A minibinder against sigma-70 region 2

The surface this binder covered was a helical face of sigma-70 region 2 from Sphingobacterium nematocida, with aromatic and aliphatic side chains bordered by charged ones. All structures and binding effects here were computed and would need experiments to confirm them.

Target sequence: MIVKTNMPTTIDTYWDKFLNGDKFAFEQIYRSLVPQLYEYGMRHYKDETLVRDAIQDVFVKFWESRAKLKNITSPKHYLLVAMKKRP

Starting binder, 79 residues: SRKEREFRIRSRLFHTLARKVREIINARLIPSDARLMHAEVDRILRRHRGATTASQVFDLEMDLFGVLDKVKALREARQ

The predicted pose of the binder on its target:
Amino acid sequence: MIVKTNMPTTIDTYWDKFLNGDKFAFEQIYRSLVPQLYEYGMRHYKDETLVRDAIQDVFVKFWESRAKLKNITSPKHYLLVAMKKRP
Amino acid sequence: SRKEREFRIRSRLFHTLARKVREIINARLIPSDARLMHAEVDRILRRHRGATTASQVFDLEMDLFGVLDKVKALREARQ
Repeated sequence: MIVKTNMPTTIDTYWDKFLNGDKFAFEQIYRSLVPQLYEYGMRHYKDETLVRDAIQDVFVKFWESRAKLKNITSPKHYLLVAMKKRP
Repeated sequence: SRKEREFRIRSRLFHTLARKVREIINARLIPSDARLMHAEVDRILRRHRGATTASQVFDLEMDLFGVLDKVKALREARQ
């Protein structure tokens, strides 16, 4: 028996439903990640307005592109990379 | 309080999202369709005035993402 040391994240639990347009699944992903992205952004930038702007740009793009995202392997990593690529 | 601070952070994120949705409305829709979608955002903003919890603010943010779907549908109907 293989003992798994990693538990699924909220994103892992709701990812397939989100890709199929499930609003509740997106809400669970959004609620889970926004605090994490806010903490990350505030560590790397001095301006909260910039951090808020970056977070919502990422989630707007994420929401609008959701049909194209079915092939990504780590949604959390994808969103963190997208946030880093912003100026 | 922590709860009050969380609510204020959520509210600032909500207003940031609302502004971006309005920018998308203006960039993508003809004036008559844009007026309809701005009215939807106005209704969501009015509901935020009565919100007191972070959970209520999250619900309103989900409604704003729903406006983006309506914007897409209106734009596609005109192409």

The binder's first helix lay along target R52 to D57, while its third covered target F26, Y30, V60 and W63. Each mutant was made from the best binder so far, the working design, and compared with it.

Following F58→V and M62→Q, the binder was predicted to bind about as strongly as before. Valine still reached target Y30 and R31. Glutamine gave up methionine's packing against target F26, E27 and Y30 and touched K23 instead, at no evident net cost. Neither substitution was kept.

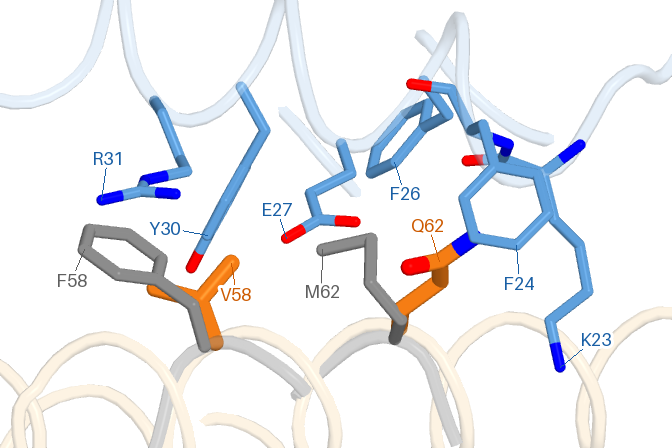
M62→Q and F58→V near target K23, F26, Y30 and R31, with old side chains gray, new ones orange and target residues blue. Only one of the repeated predictions is pictured each time, with dashes for its possible hydrogen bonds; a bond that most other predictions lack is treated as absent in the text.

According to the prediction, R12→L with K20→N made the binder far worse at holding the target. R12 had formed a salt bridge with target E48, and K20 with D53 and D57. Removing both charges may have loosened the first helix, but the mutant had no reliable bound structure to inspect.

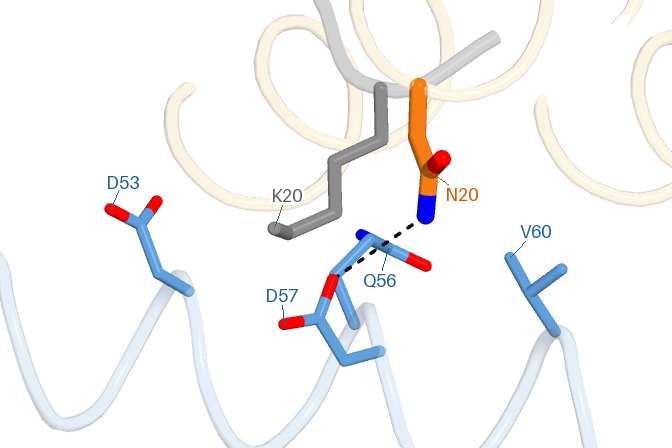
K20→N beside target D53, Q56 and D57.

Judged against the working design, the modelled hold of the D63→W, L68→R mutant was neither firmer nor looser. Tryptophan lost aspartate's salt bridge to target K23 and found no lasting partner. Arginine stayed against target V60 and paired with E64, which binder R28 released. The starting design remained in place.

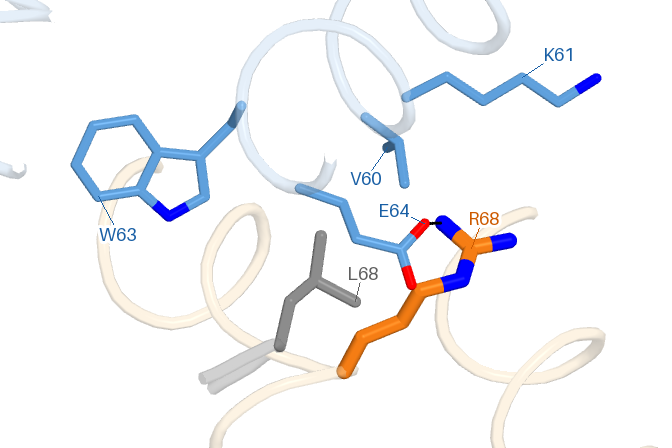
L68→R beside target V60, W63 and E64.

Bearing F58→Y and K72→R, the binder was expected to bind more strongly. Tyrosine lay against target Y30 and R31 as phenylalanine had, adding a hydroxyl plausibly suited to that partly polar patch. Arginine grazed target E64, where lysine had made no stable contact. These small differences did not clearly explain the gain, and both substitutions entered the working design.

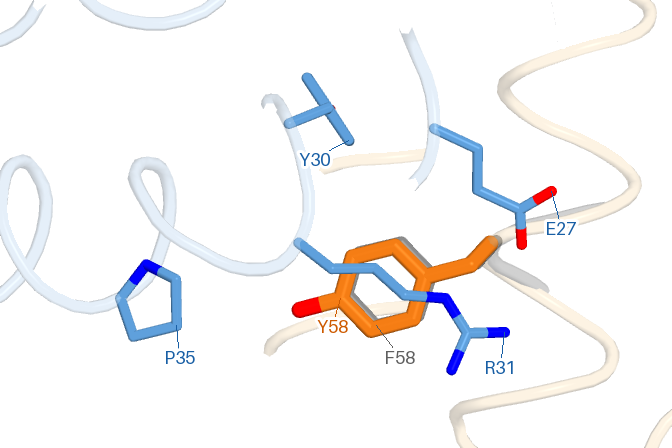
F58→Y beside target E27, Y30 and R31.

For predicted binding, Y58→E with L68→Y was very detrimental. Glutamate gained a salt bridge to target R31 but abandoned Y30, while the new tyrosine hydrogen-bonded to target E64. Binder F65 also lost hold of target W63, so the new polar contacts may have been poor payment for lost aromatic packing.

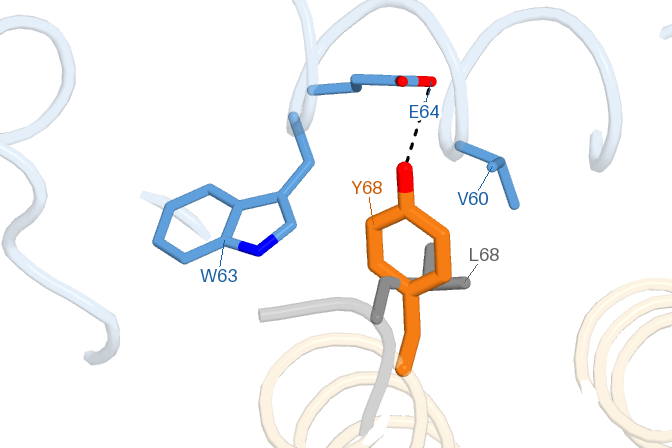
L68→Y beside target V60, W63 and E64.

Following I9→V and K20→H, computed binding was about unchanged. Valine still rested on target Y38. Histidine touched target D57 but lacked lysine's salt bridges to D53 and D57, suggesting that these were dispensable here. The pair was set aside.

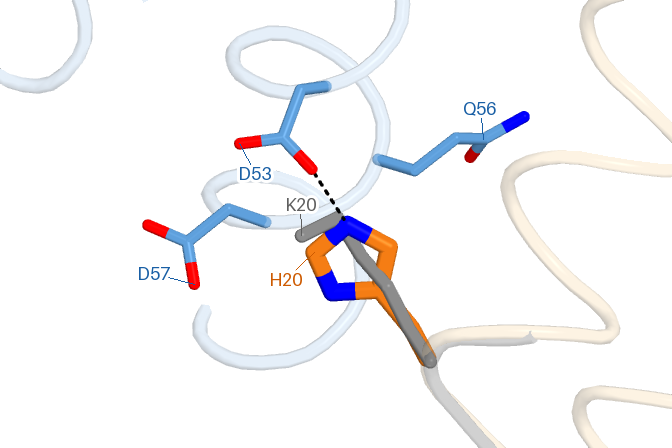
K20→H beside target D53, Q56 and D57.

The prediction was that I9→V with L13→K made the binder worse at holding the target. Valine now lost target Y38, and lysine shifted from leucine's partners I55 and Q56 toward V34 and Y38, keeping only a backbone hydrogen bond to Q56. Since I9→V had just been tolerated, the likelier problem was a charge in a largely hydrophobic spot.

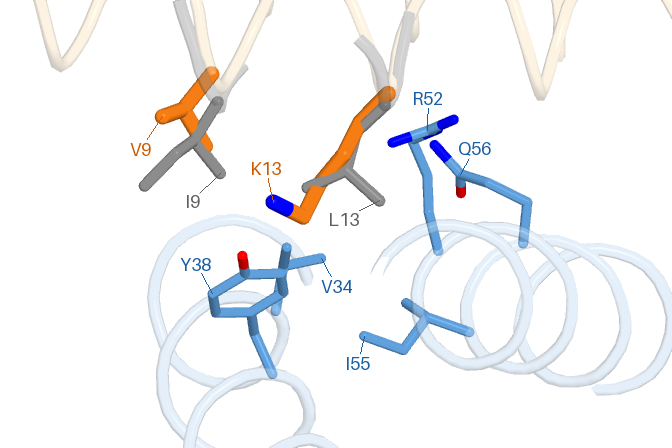
L13→K and I9→V near target V34, Y38, R52 and I55.

Against the working design, the S55→D, Y58→M mutant had a looser predicted hold. Aspartate turned a glancing contact with target R31 into a salt bridge, and methionine kept tyrosine's partners, target Y30 and R31. A flexible chain may have covered them less well than a ring, though the contacts did not show why binding suffered.

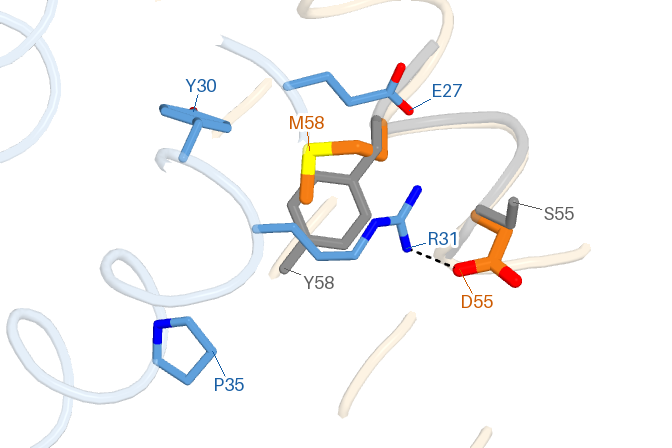
Y58→M and S55→D near target Y30 and R31.

With R10→Q and D59→P, the binder was predicted to bind more strongly. Glutamine only brushed target Y30 and V34, much as arginine had brushed V34. Aspartate had sat near the like charge of target E27; proline packed against that residue, and binder Y58 now did too. Relief of repulsion was a plausible explanation, though neither substitution was tested alone. Both were carried forward.

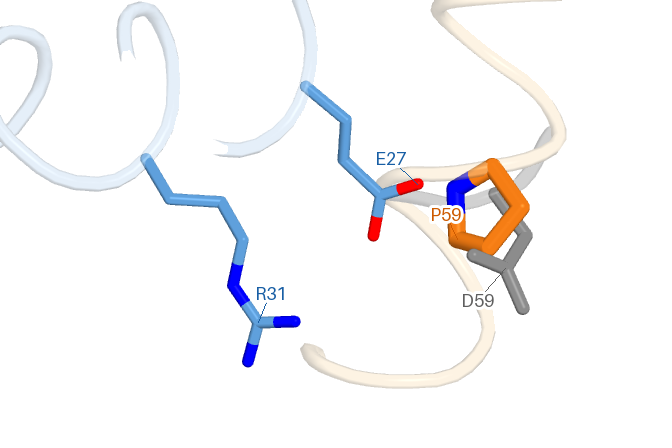
D59→P beside target E27 and R31.

For modelled binding, R12→L with K20→R was neutral. Leucine lost the salt bridge to target E48 but also escaped the like charge of R52, while arginine at 20 kept the bridge to target D57. This cast suspicion on asparagine in the earlier R12→L, K20→N mutant, although the working design had changed since. Neither substitution was adopted.

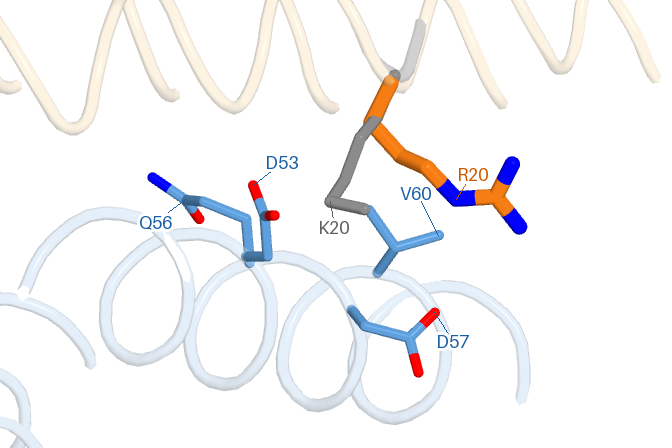
K20→R beside target D53, Q56 and D57.

Following S55→A and F65→W, the binder was expected to bind more weakly. Alanine lost serine's hydrogen bond to target R31. Phenylalanine had nestled among target F26, Y30, F59, V60 and W63, whereas tryptophan missed Y30 and V60 and lost the backbone hydrogen bond to W63. The larger ring probably fitted less well.

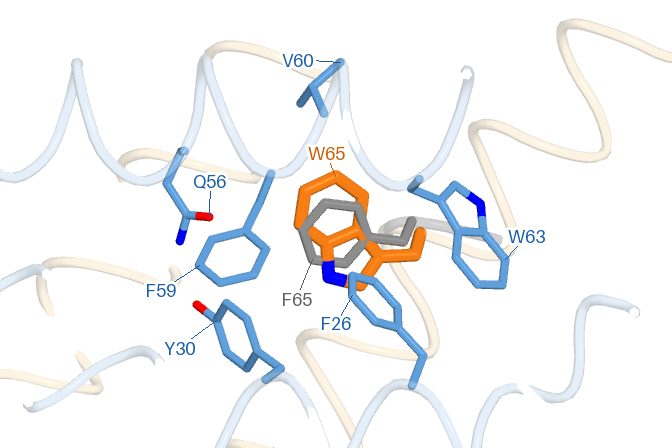
F65→W among target F26, Y30, F59, V60 and W63.

According to the prediction, L17→Y with F65→N made the binder much worse at holding the target. Tyrosine kept leucine's contact with target Q56 and added V60, but asparagine reached only F26 and W63 of the target's hydrophobic pocket. A small polar side chain presumably left that pocket poorly filled.

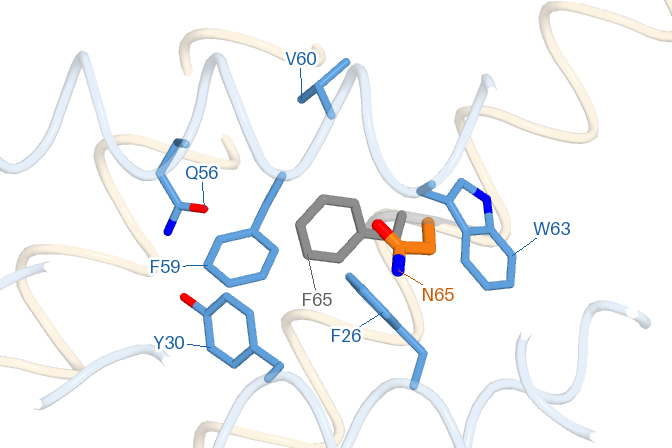
F65→N among target F26, Y30, F59, V60 and W63.

Compared with the working design, the R28→Q, F65→W mutant had a looser computed hold. Glutamine dropped the salt bridge to target E64. Tryptophan retained target Y30 this time, but again lacked V60 and the hydrogen bond to W63. Similar results with different companions pointed toward the tryptophan.

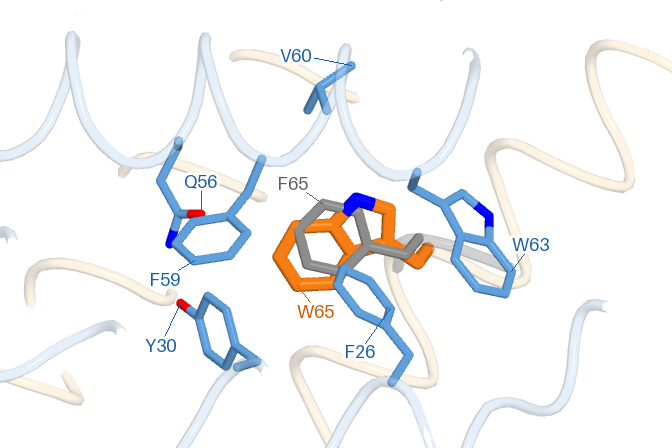
F65→W among target F26, Y30, F59, V60 and W63.

Bearing R12→W and D69→E, the binder bound with about the same predicted strength. Tryptophan lay against target E48 and R52, exchanging both attraction and repulsion for packing. Glutamate preserved aspartate's hydrogen bond to target W63 and salt bridge to R66. The working design stayed as it was.

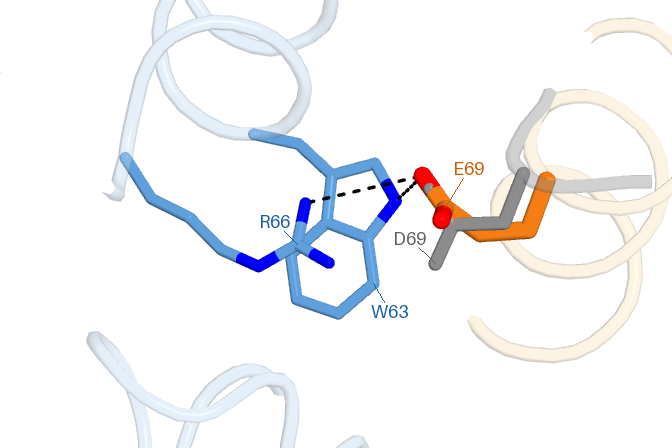
D69→E beside target W63 and R66.

For expected binding, L68→T with D69→N was neutral. Threonine only skimmed target W63 and E64, where leucine had packed against V60 and E64. Asparagine lost the bridge to target R66 but still hydrogen-bonded to W63, suggesting that charge at 69 was optional. These were not kept either.

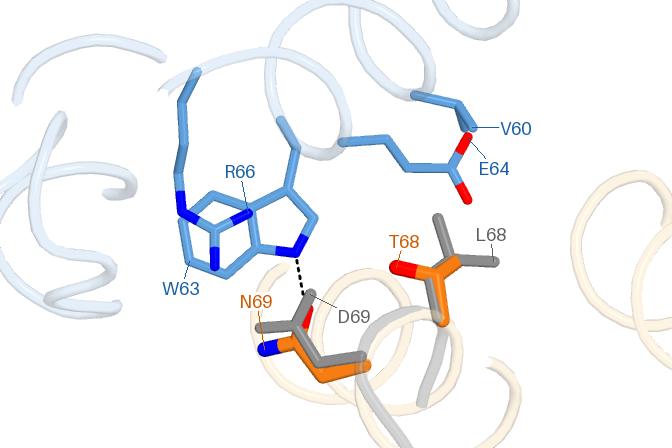
D69→N and L68→T near target V60, W63, E64 and R66.

Following R28→Q and S55→D, modelled binding was about as strong as before. The salt bridge to target E64 disappeared and one to target R31 appeared. Unless these effects cancelled, the result shifted the blame for earlier losses toward their former companions, F65→W and Y58→M. The working design was unchanged.

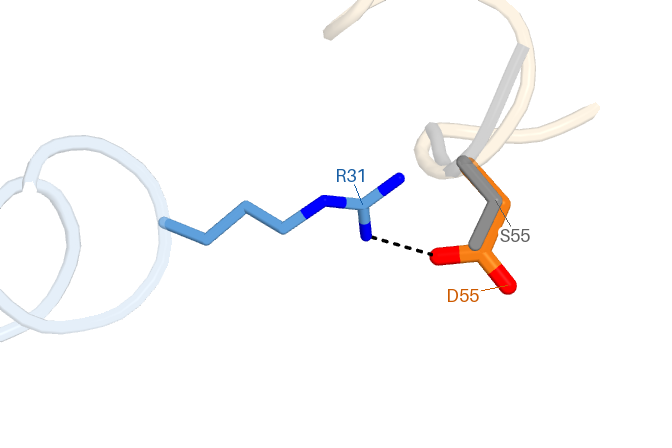
S55→D beside target R31.

The best design overall carried R10→Q, F58→Y, D59→P and K72→R, and was predicted to bind far better than the start.

Final sequence: SRKEREFRIQSRLFHTLARKVREIINARLIPSDARLMHAEVDRILRRHRGATTASQVYPLEMDLFGVLDKVRALREARQ

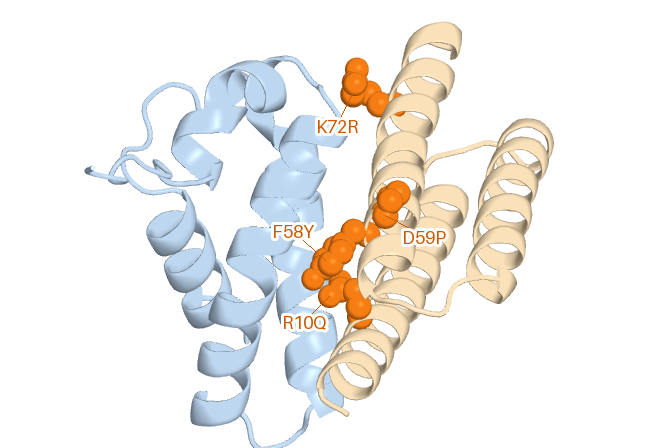
The final complex, with the target pale blue, the binder pale orange and side chains differing from the start as orange spheres.

What the predictions favored on this target was, above all, well-fitted packing. They preferred phenylalanine at binder position 65, among target F26, Y30, F59, V60 and W63, and leucine at 13, against target I55 and Q56. They also favored tyrosine at 58, over target Y30 and R31, although valine had been tolerated, and uncharged proline at 59, beside target E27. Because substitutions came in pairs, these assignments remained inferences.

The surrounding positions were more forgiving. Binder position 12 accepted leucine or tryptophan, 20 histidine or arginine, 68 arginine or threonine, and 69 glutamate or asparagine. New salt bridges were no guarantee of improvement. The predictions argued for avoiding tryptophan or asparagine at 65, lysine at 13, methionine at 58, probably asparagine at 20, and the combination of glutamate at 58 with tyrosine at 68.